Mutating a nanobody against toxin CcdB

The target was toxin CcdB from Myxococcota: MAQFDVYKNVRGGKFSLLLDVQTDLLARLATRVVVPMATVKQYGATPISRLNPIFKIQGARYVLVFQELAAIEANGLGEQVGTLAAHRAELVAALDLLLTGI

The starting nanobody, numbered sequentially along its chain, was: QVQLVESGGGSVQAGGSLRLSCAASGTSGIPLLYGWFRQAPGKEREGVAALNILTGRTYYADSVKGRFTVSLDNAKNTVYLQMNSLKPEDTALYYCAALYLVLDSGGYSGLRLYWGQGTQVTVSA

Structure prediction before any mutation:
């Protein structure tokens, strides 16, 4: 399990995938910090620049909704469907924008 | 509830060093960002330094870059501000702040900002 791995959302719904943004500094916690992901079609709204990047996962385009950052129990993470670690610089920029405003 | 307790303030002559500590306690959430702020008499509160827990990146105000260092002792839940080459202009009340991801009583996750009471730093010419 690595930072920026992508999982199915066990709850389902509009946010069908979850991006794991958990850091090793928080690895002892029973919960995972996640960013919910929705397909562009299901999201419907205009993505916010830098805060809502879009990536293709298994053939569909997903909006990463960083403003909906949440903590979930590990049992809320389903099957791993991919990773966005190759896009680390953009994901880090979104987390910095969310938390610091920079 | 999260409580932040600053310590390590005091008086020092210009060119000296101090290390501020901010001990975080409580069980209600996940720390995402620690920050140090300061307020001098007659001035607005300003950001000094910050540490983003999720990315590991640090940030500094231009006025303190190269002189101040923020760090975290994760085992003690304590964030530090090492202040070197202190100047009279660094005289201020220094506050620790922490941004937590918390669950409220309704089960929703949300961001909550907590502040310490502040610790005084006085730098004599």
């Amino acid at each position: 399990m690595a930072q920026f791995d992508v999982y199915k959302n066990v709850r389902g719904g509009k946010f069908s995938l979850l991006l794991d943004v958990q850091t090793d500094l928080l690895a002892r916690l029973a919960t995972r910090v996640v960013v919910p992901m929705a397909t562009v079609k299901q999201y419907g709204a205009t993505p916010i620049s830098r805060l809502n990047p879009i990536f293709k996962i298994q053939g569909a385009r997903y909006v990463l909704v960083f403003q909906e950052l949440a903590a979930i129990e590990a049992n809320g993470l389903g099957e791993q469907v991919g990773t966005l670690a190759a896009h680390r610089a953009e994901l880090v920029a979104a987390l910095d924008l969310l938390l610091t405003g920079i | 509830q999260v409580q932040l307790v600053e310590s390590g303030g005091g008086s020092v002559q210009a060119g000296g060093s101090l290390r501020l500590s901010c001990a975080a306690s409580g069980t209600s959430g996940i720390p995402l960002l620690y920050g140090w702020f300061r307020q001098a008499p007659g001035k607005e509160r300003e950001g000094v330094a910050a540490l983003n827990i999720l990315t590991g990146r640090t940030y500094y105000a231009d006025s303190v870059k190269g002189r101040f260092t923020v760090s975290l002792d994760n085992a003690k839940n304590t964030v530090y501000l090492q202040m070197n080459s202190l100047k009279p202009e660094d005289t201020a009340l220094y506050y620790c702040a922490a941004l937590y991801l918390v669950l409220d009583s309704g089960g929703y996750s949300g961001l909550r900002l907590y502040w310490g009471q502040g610790t005084q730093v006085t730098v004599s010419a």

All structures and changes in binding described here were computed, not measured.

Relative to the starting design, which served as the first baseline, the mutant with p.Leu101Tyr and p.Ser109Ala was predicted to bind worse. In the nanobody's CDR3, Leu101 had packed against target Val33, Ala70 and Ala71, while Ser109 had touched Ala70 and hydrogen-bonded to the backbone of Ala71. The mutant could not be placed reliably on the target. Either the bulkier ring or the missing serine hydroxyl could have been responsible.

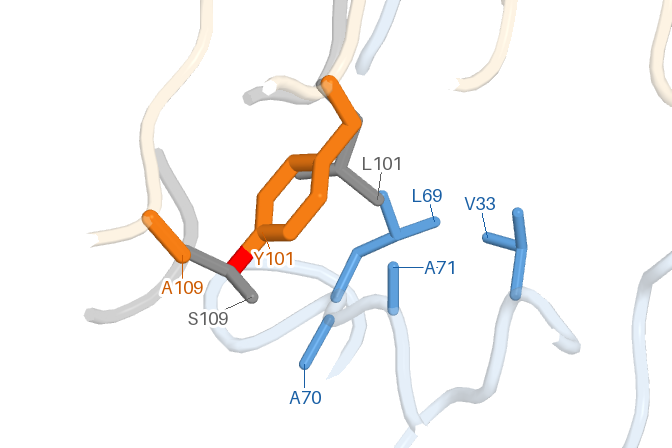
Mutations p.Leu101Tyr and p.Ser109Ala are shown near target Val33, Ala70 and Ala71, with old side chains gray, new ones orange and target residues blue. Each close-up shows one of several predicted models, with close polar atoms joined by dashes; the text counts only contacts that most of the models share.

Introducing p.Thr55Leu with p.Ser109Ala was predicted to lower binding. Thr55, in CDR2, had rested against target Val92 and Leu95. Leucine suits such nonpolar neighbors chemically, but it needs more room, and the hydroxyl at position 109 was again removed. No dependable pose emerged to separate these explanations.

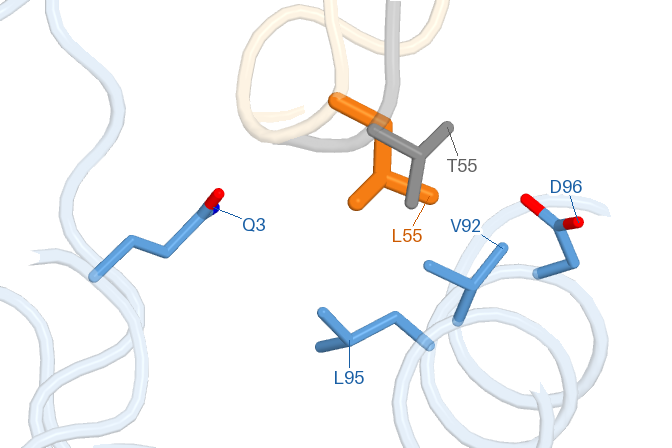
Mutation p.Thr55Leu is shown with target Val92, Leu95 and Asp96.

The computed guess was that p.Pro31Leu with p.Tyr59Asp weakened binding. Pro31 of CDR1 had only grazed target Leu26, whereas Tyr59 of CDR2 had packed against and hydrogen-bonded to target Asp96. The mutant's placement was uncertain. An aspartate there might repel Asp96, although losing the proline could also have altered CDR1.

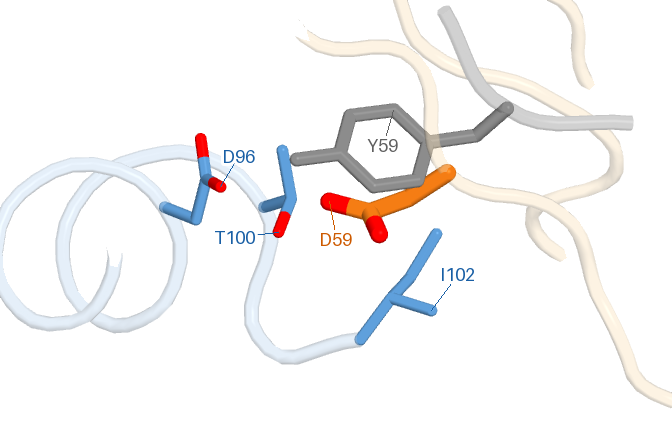
Mutation p.Tyr59Asp is shown with target Asp96, Thr100 and Ile102.

Compared with the baseline, the p.Leu32Asn mutant was expected to bind worse. The nanobody's Leu32, in CDR1, had packed against Leu99 in a target helix. Asparagine is similar in size but polar, and a leucine offers its amide no hydrogen-bonding partner. Although the pose was unresolved, this lone mutation suggested that position 32 needed a hydrophobic side chain.

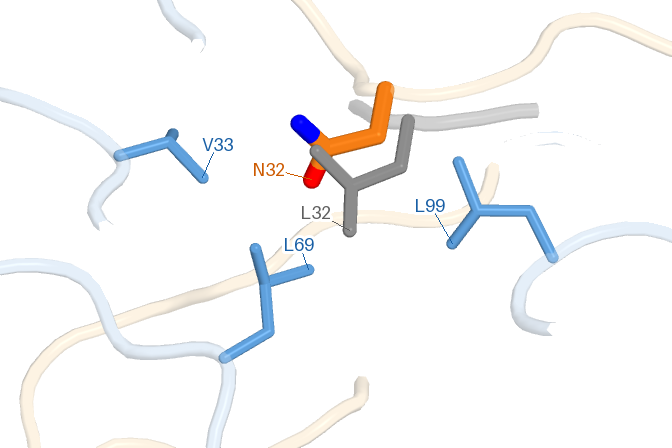
Mutation p.Leu32Asn is shown with target Val33, Leu69 and Leu99.

Introducing p.Ile53Tyr and p.Tyr59Asn was expected to reduce binding. Ile53 of CDR2 had lain against Leu25 and Leu26 in a target loop. One mutation put a large ring there, while the other took away the ring beside target Asp96. Crowding or lost packing was plausible, but the modelled complex was too uncertain to show either.

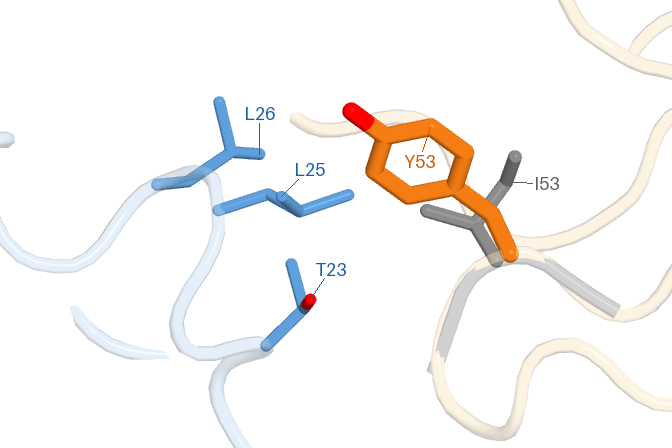
Mutation p.Ile53Tyr is shown with target Thr23, Leu25 and Leu26.

The prediction was that p.Leu101Tyr alone weakened binding. No trustworthy pose was found, even with the nanobody's Ser109 intact. The surface formed by target Val33, Ala70 and Ala71 presumably accommodated leucine better than a long, rigid ring with a polar tip.

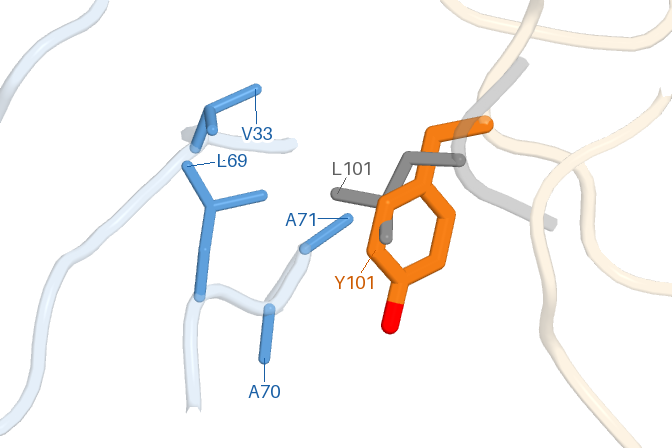
Mutation p.Leu101Tyr is shown with target Val33, Leu69, Ala70 and Ala71.

Relative to the baseline, the mutant with p.Thr55Asp and p.Leu99Tyr was predicted to bind less well. The first mutation brought a negative charge to a position touching target Val92 and Leu95, close to the acidic Asp96. The second enlarged the nanobody's Leu99, in CDR3, which had packed against the target's own Leu99. Either could have explained why the mutant lacked a clear binding position.

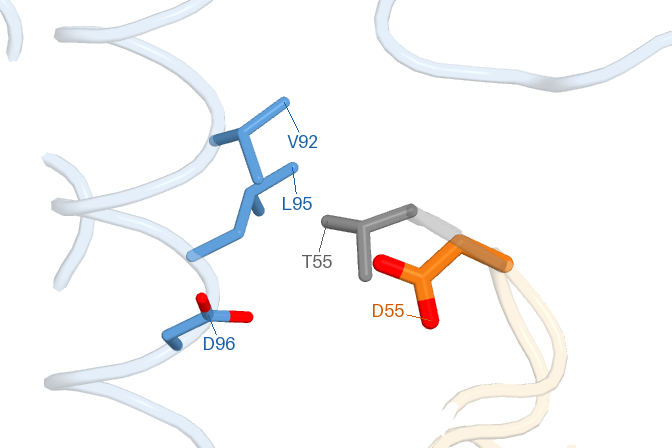
Mutation p.Thr55Asp is shown with target Val92, Leu95 and Asp96.

Introducing p.Pro31Tyr and p.Leu54Asp was predicted to lower binding. Leu54 of CDR2 had packed against target Leu95 and made a backbone hydrogen bond to target Gln3. Aspartate could in principle keep that bond, but burying its charge against leucine would be costly. With no reliable pose, an effect of the tyrosine at position 31 could not be excluded.

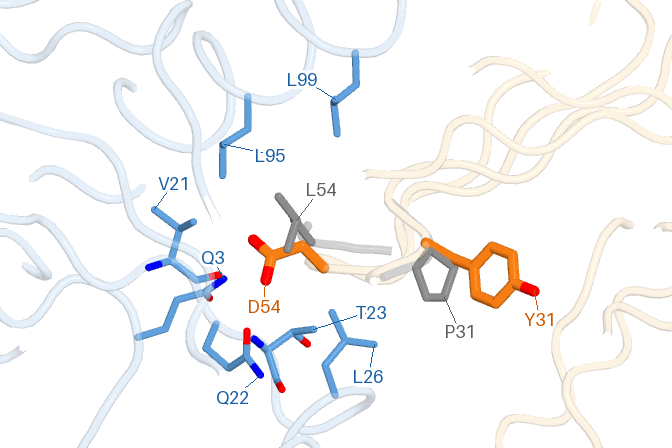
Mutations p.Leu54Asp and p.Pro31Tyr are overlaid on the earlier design's pose, near target Gln3, Leu26, Leu95 and Leu99.

The computed guess was that p.Ile53Leu strengthened binding. Isoleucine had touched target Leu25 and Leu26, whereas leucine packed only against Leu26, and the neighboring nanobody Leu54 gained a contact with target Leu99. The two isomers differ in where they branch, so moving the branch away from the backbone may have let CDR2 settle more comfortably. This mutant became the baseline.

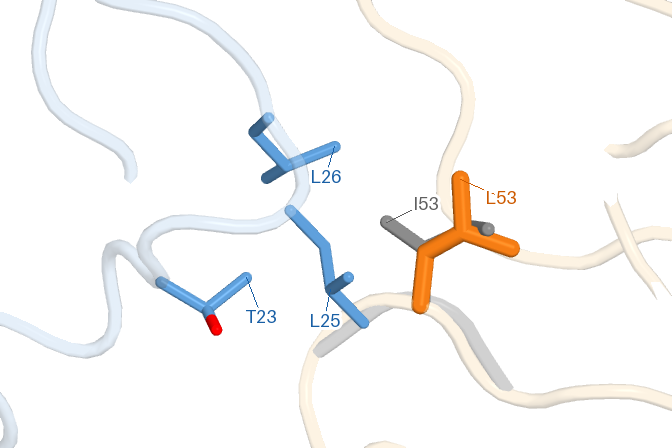
Mutation p.Ile53Leu is shown with target Thr23, Leu25 and Leu26.

Relative to the new baseline, the mutant with p.Leu32Glu and p.Leu101Ile was predicted to bind far worse. Glutamate put a charge where the nanobody had met target Leu99, echoing the earlier polar substitution at position 32. Isoleucine reshaped the side chain facing target Val33, Ala70 and Ala71. The pose was indeterminate, and either mutation may have contributed.

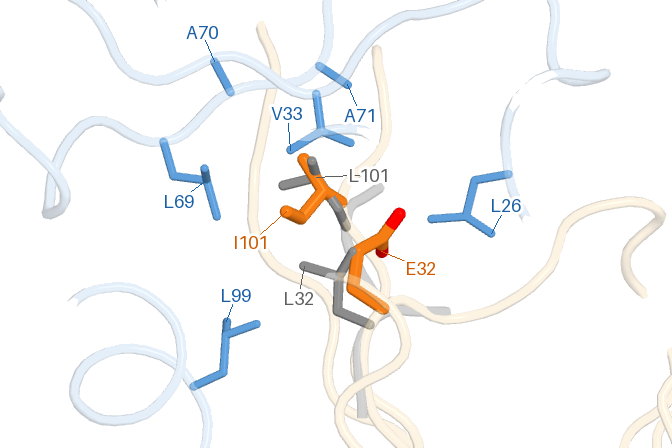
Mutations p.Leu101Ile and p.Leu32Glu are shown with target Val33, Ala70, Ala71 and Leu99.

Introducing p.Ile30Arg and p.Leu54Phe was predicted to lower binding sharply. Ile30 of CDR1 had nestled against target Leu26, Leu29 and Val33, an unpromising environment for a charged arginine. Nanobody Leu54 had packed against target Leu95 and Leu99, where phenylalanine might have been too bulky. No convincing complex was obtained to test either idea.

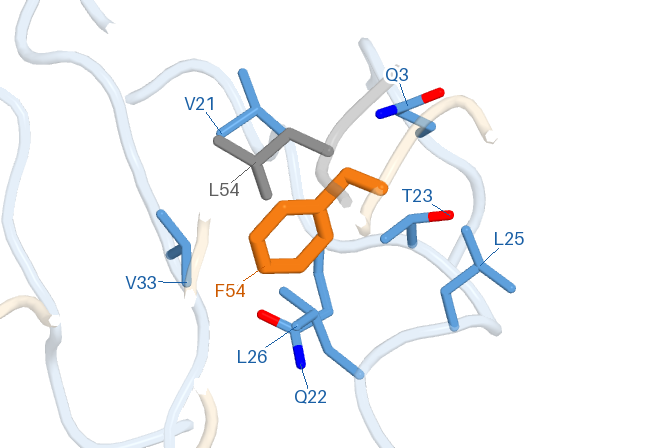
Mutation p.Leu54Phe is overlaid on the earlier design's pose, near target Gln3, Val21, Leu25 and Leu26.

The prediction was that p.Leu33Phe with p.Leu101Ile greatly weakened binding. In the baseline, Leu33 of CDR1 had packed against target Thr100. Both mutations preserved hydrophobic character, yet the mutant had no well-defined pose, which suggested that shape mattered at one or both sites. Because p.Leu101Ile was never tested alone, its share remained unknown.

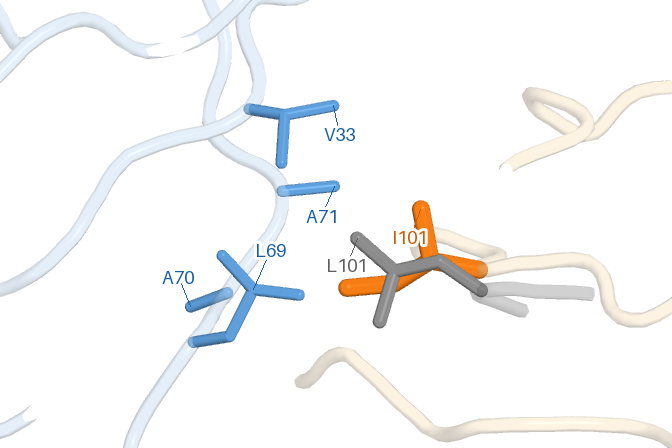
Mutation p.Leu101Ile is shown with target Val33, Leu69, Ala70 and Ala71.

Compared with the baseline, the p.Leu53Ser mutant was expected to bind much worse. The nanobody's Leu53 had packed against target Leu26, and the short, polar serine could hardly cover that surface. The mutant could not be positioned with confidence. As the only mutation, it pointed to a need for nonpolar bulk at position 53.

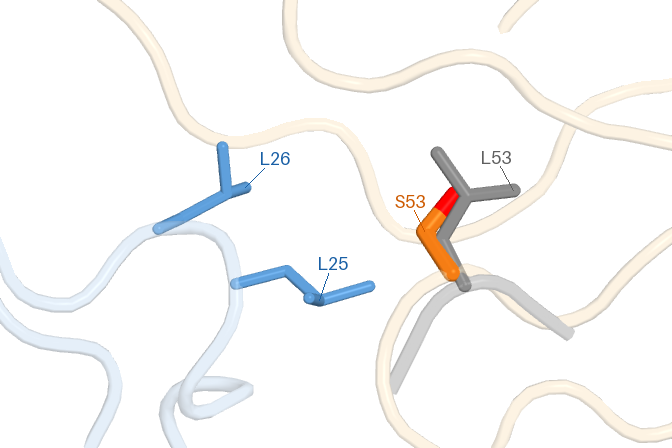
Mutation p.Leu53Ser is shown with target Leu25 and Leu26.

Introducing p.Leu53Val and p.Gly107Ser was expected to reduce binding greatly, and the resulting pose was unreliable. Valine is hydrophobic but shorter than leucine, and may have fallen short of target Leu26. Gly107 of CDR3 had made no lasting contact with the target, but glycine permits unusual backbone angles, so replacing it could have distorted the loop.

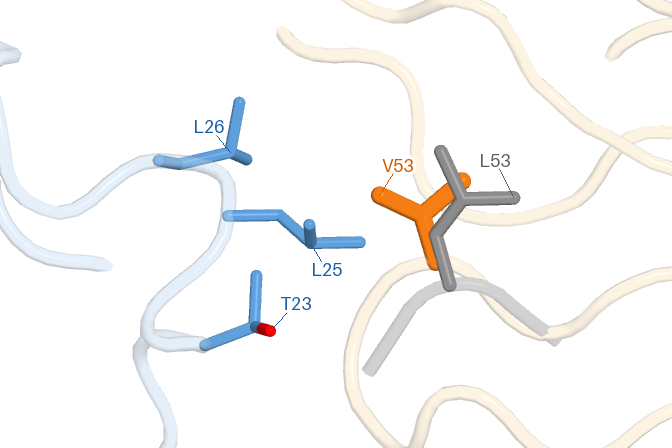
Mutation p.Leu53Val is shown with target Thr23, Leu25 and Leu26.

The computed guess was that p.Ser28Gly with p.Tyr59Phe greatly strengthened binding. In the baseline, nanobody Tyr59 no longer showed its original hydrogen bond and only brushed target Ile102. Phenylalanine packed against target Asp96, Thr100 and Ile102, perhaps because the ring could sit closer without its hydroxyl. Position 28, in CDR1, made no persistent contact as either residue, although glycine may have helped through loop geometry. Both mutations were carried into the baseline.

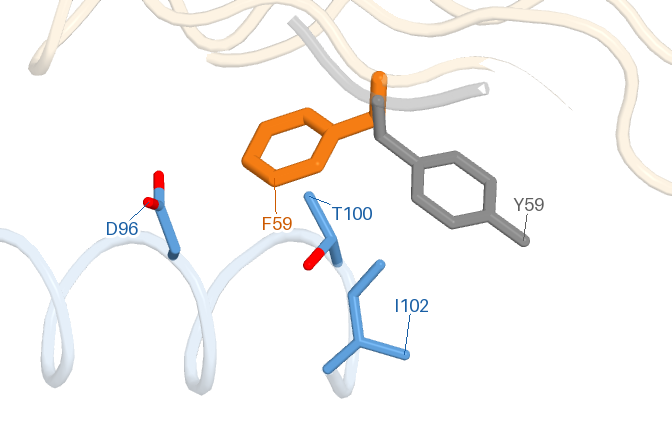
Mutation p.Tyr59Phe is shown with target Asp96, Thr100 and Ile102.

Relative to that baseline, the mutant with p.Thr55Asn and p.Leu111Val was predicted to bind far worse. By then, nanobody Thr55 both packed against target Val92 and Leu95 and hydrogen-bonded to Asp96, while Leu111 of CDR3 lay against target Leu99. Asparagine lacks threonine's methyl group, and valine has less reach than leucine. The mutant's orientation was unsettled, but either change might have loosened the modelled grip on the target's helix.

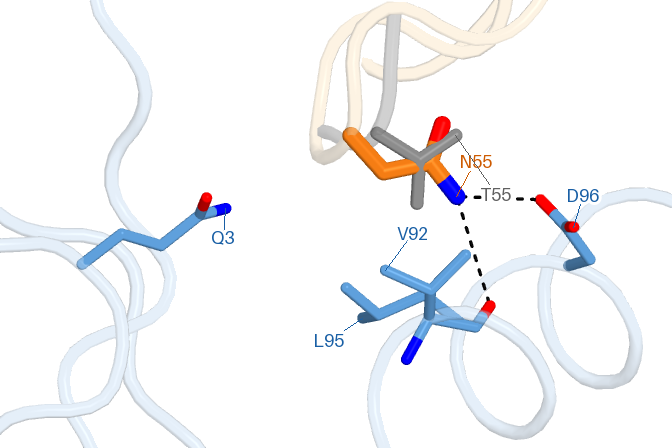
Mutation p.Thr55Asn is shown with target Val92, Leu95 and Asp96.

Introducing p.Pro31Ile and p.Leu103Phe was predicted to raise binding. Leu103 of CDR3 had scarcely reached target Ala71, whereas phenylalanine packed against both Ala71 and Thr31. Nanobody Ile31 merely skimmed target Leu26, as proline had. The broader ring offered the more visible explanation, but neither mutation was tested alone. Both joined the baseline.

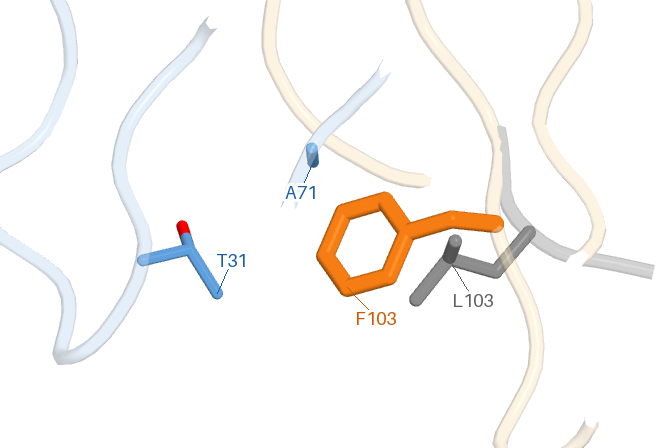
Mutation p.Leu103Phe is shown with target Thr31 and Ala71.

The prediction was that p.Leu53Tyr with p.Ser109Leu greatly weakened binding. In this baseline, nanobody Leu53 packed against target Leu25 and Leu26 and made a backbone hydrogen bond to Thr23. Ser109 still touched target Ala70 and bonded to the backbone of Ala71. Both replacements were larger, and leucine could not supply serine's hydroxyl, so crowding or a lost bond might explain the absence of a credible pose.

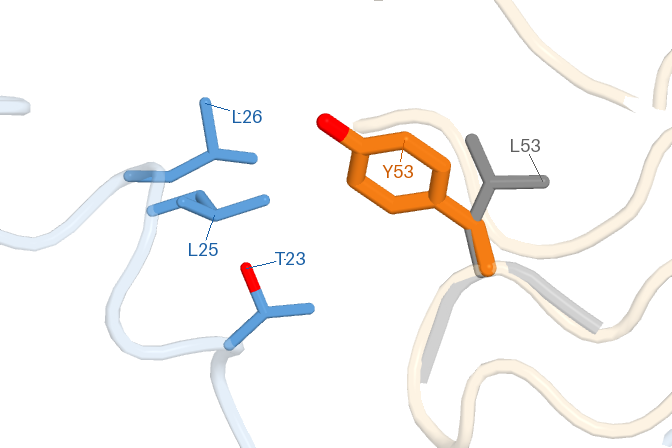
Mutation p.Leu53Tyr is shown with target Thr23, Leu25 and Leu26.

The best design overall carried p.Ser28Gly, p.Pro31Ile, p.Ile53Leu, p.Tyr59Phe and p.Leu103Phe. Its interface was modelled with confidence, and it was predicted to bind far better than the starting nanobody.

Its sequence was: QVQLVESGGGSVQAGGSLRLSCAASGTGGIILLYGWFRQAPGKEREGVAALNLLTGRTFYADSVKGRFTVSLDNAKNTVYLQMNSLKPEDTALYYCAALYLVFDSGGYSGLRLYWGQGTQVTVSA

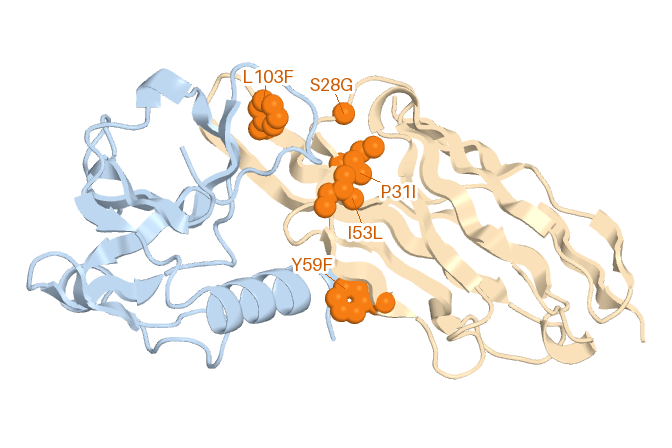
The whole final complex is shown with the target pale blue, the nanobody pale orange and side chains that differ from the start as orange spheres.

The predictions favored a closely fitted, mostly hydrophobic interface. Nanobody Ile30, Leu32, Leu53 and Leu54 gathered around target Leu26, while Leu32, Leu33, Leu54, Leu99 and Leu111 converged on target Leu99. Nanobody Leu101 covered target Val33, Ala70 and Ala71. Single mutations gave the firmest lessons, favoring leucine over asparagine at position 32, over isoleucine and serine at 53, and over tyrosine at 101. Phenylalanine appeared useful at 59 and 103, where the previous residues had barely reached the target, though each arrived with a second mutation.

The favored design also kept polar anchors. Nanobody Asn52 and Thr55 hydrogen-bonded to target Asp96, and Arg57 formed a salt bridge with it, while framework Asn74 and CDR3 Ser109 bonded to the backbones of target Leu25 and Ala71, respectively. Every mutant that replaced Thr55 or Ser109 was predicted to bind worse, although each carried another mutation. On balance, the predictions favored preserving these anchors and avoiding polar or charged groups against the target's leucines, acidic residues near its Asp96, and large rings where an aliphatic side chain already fitted.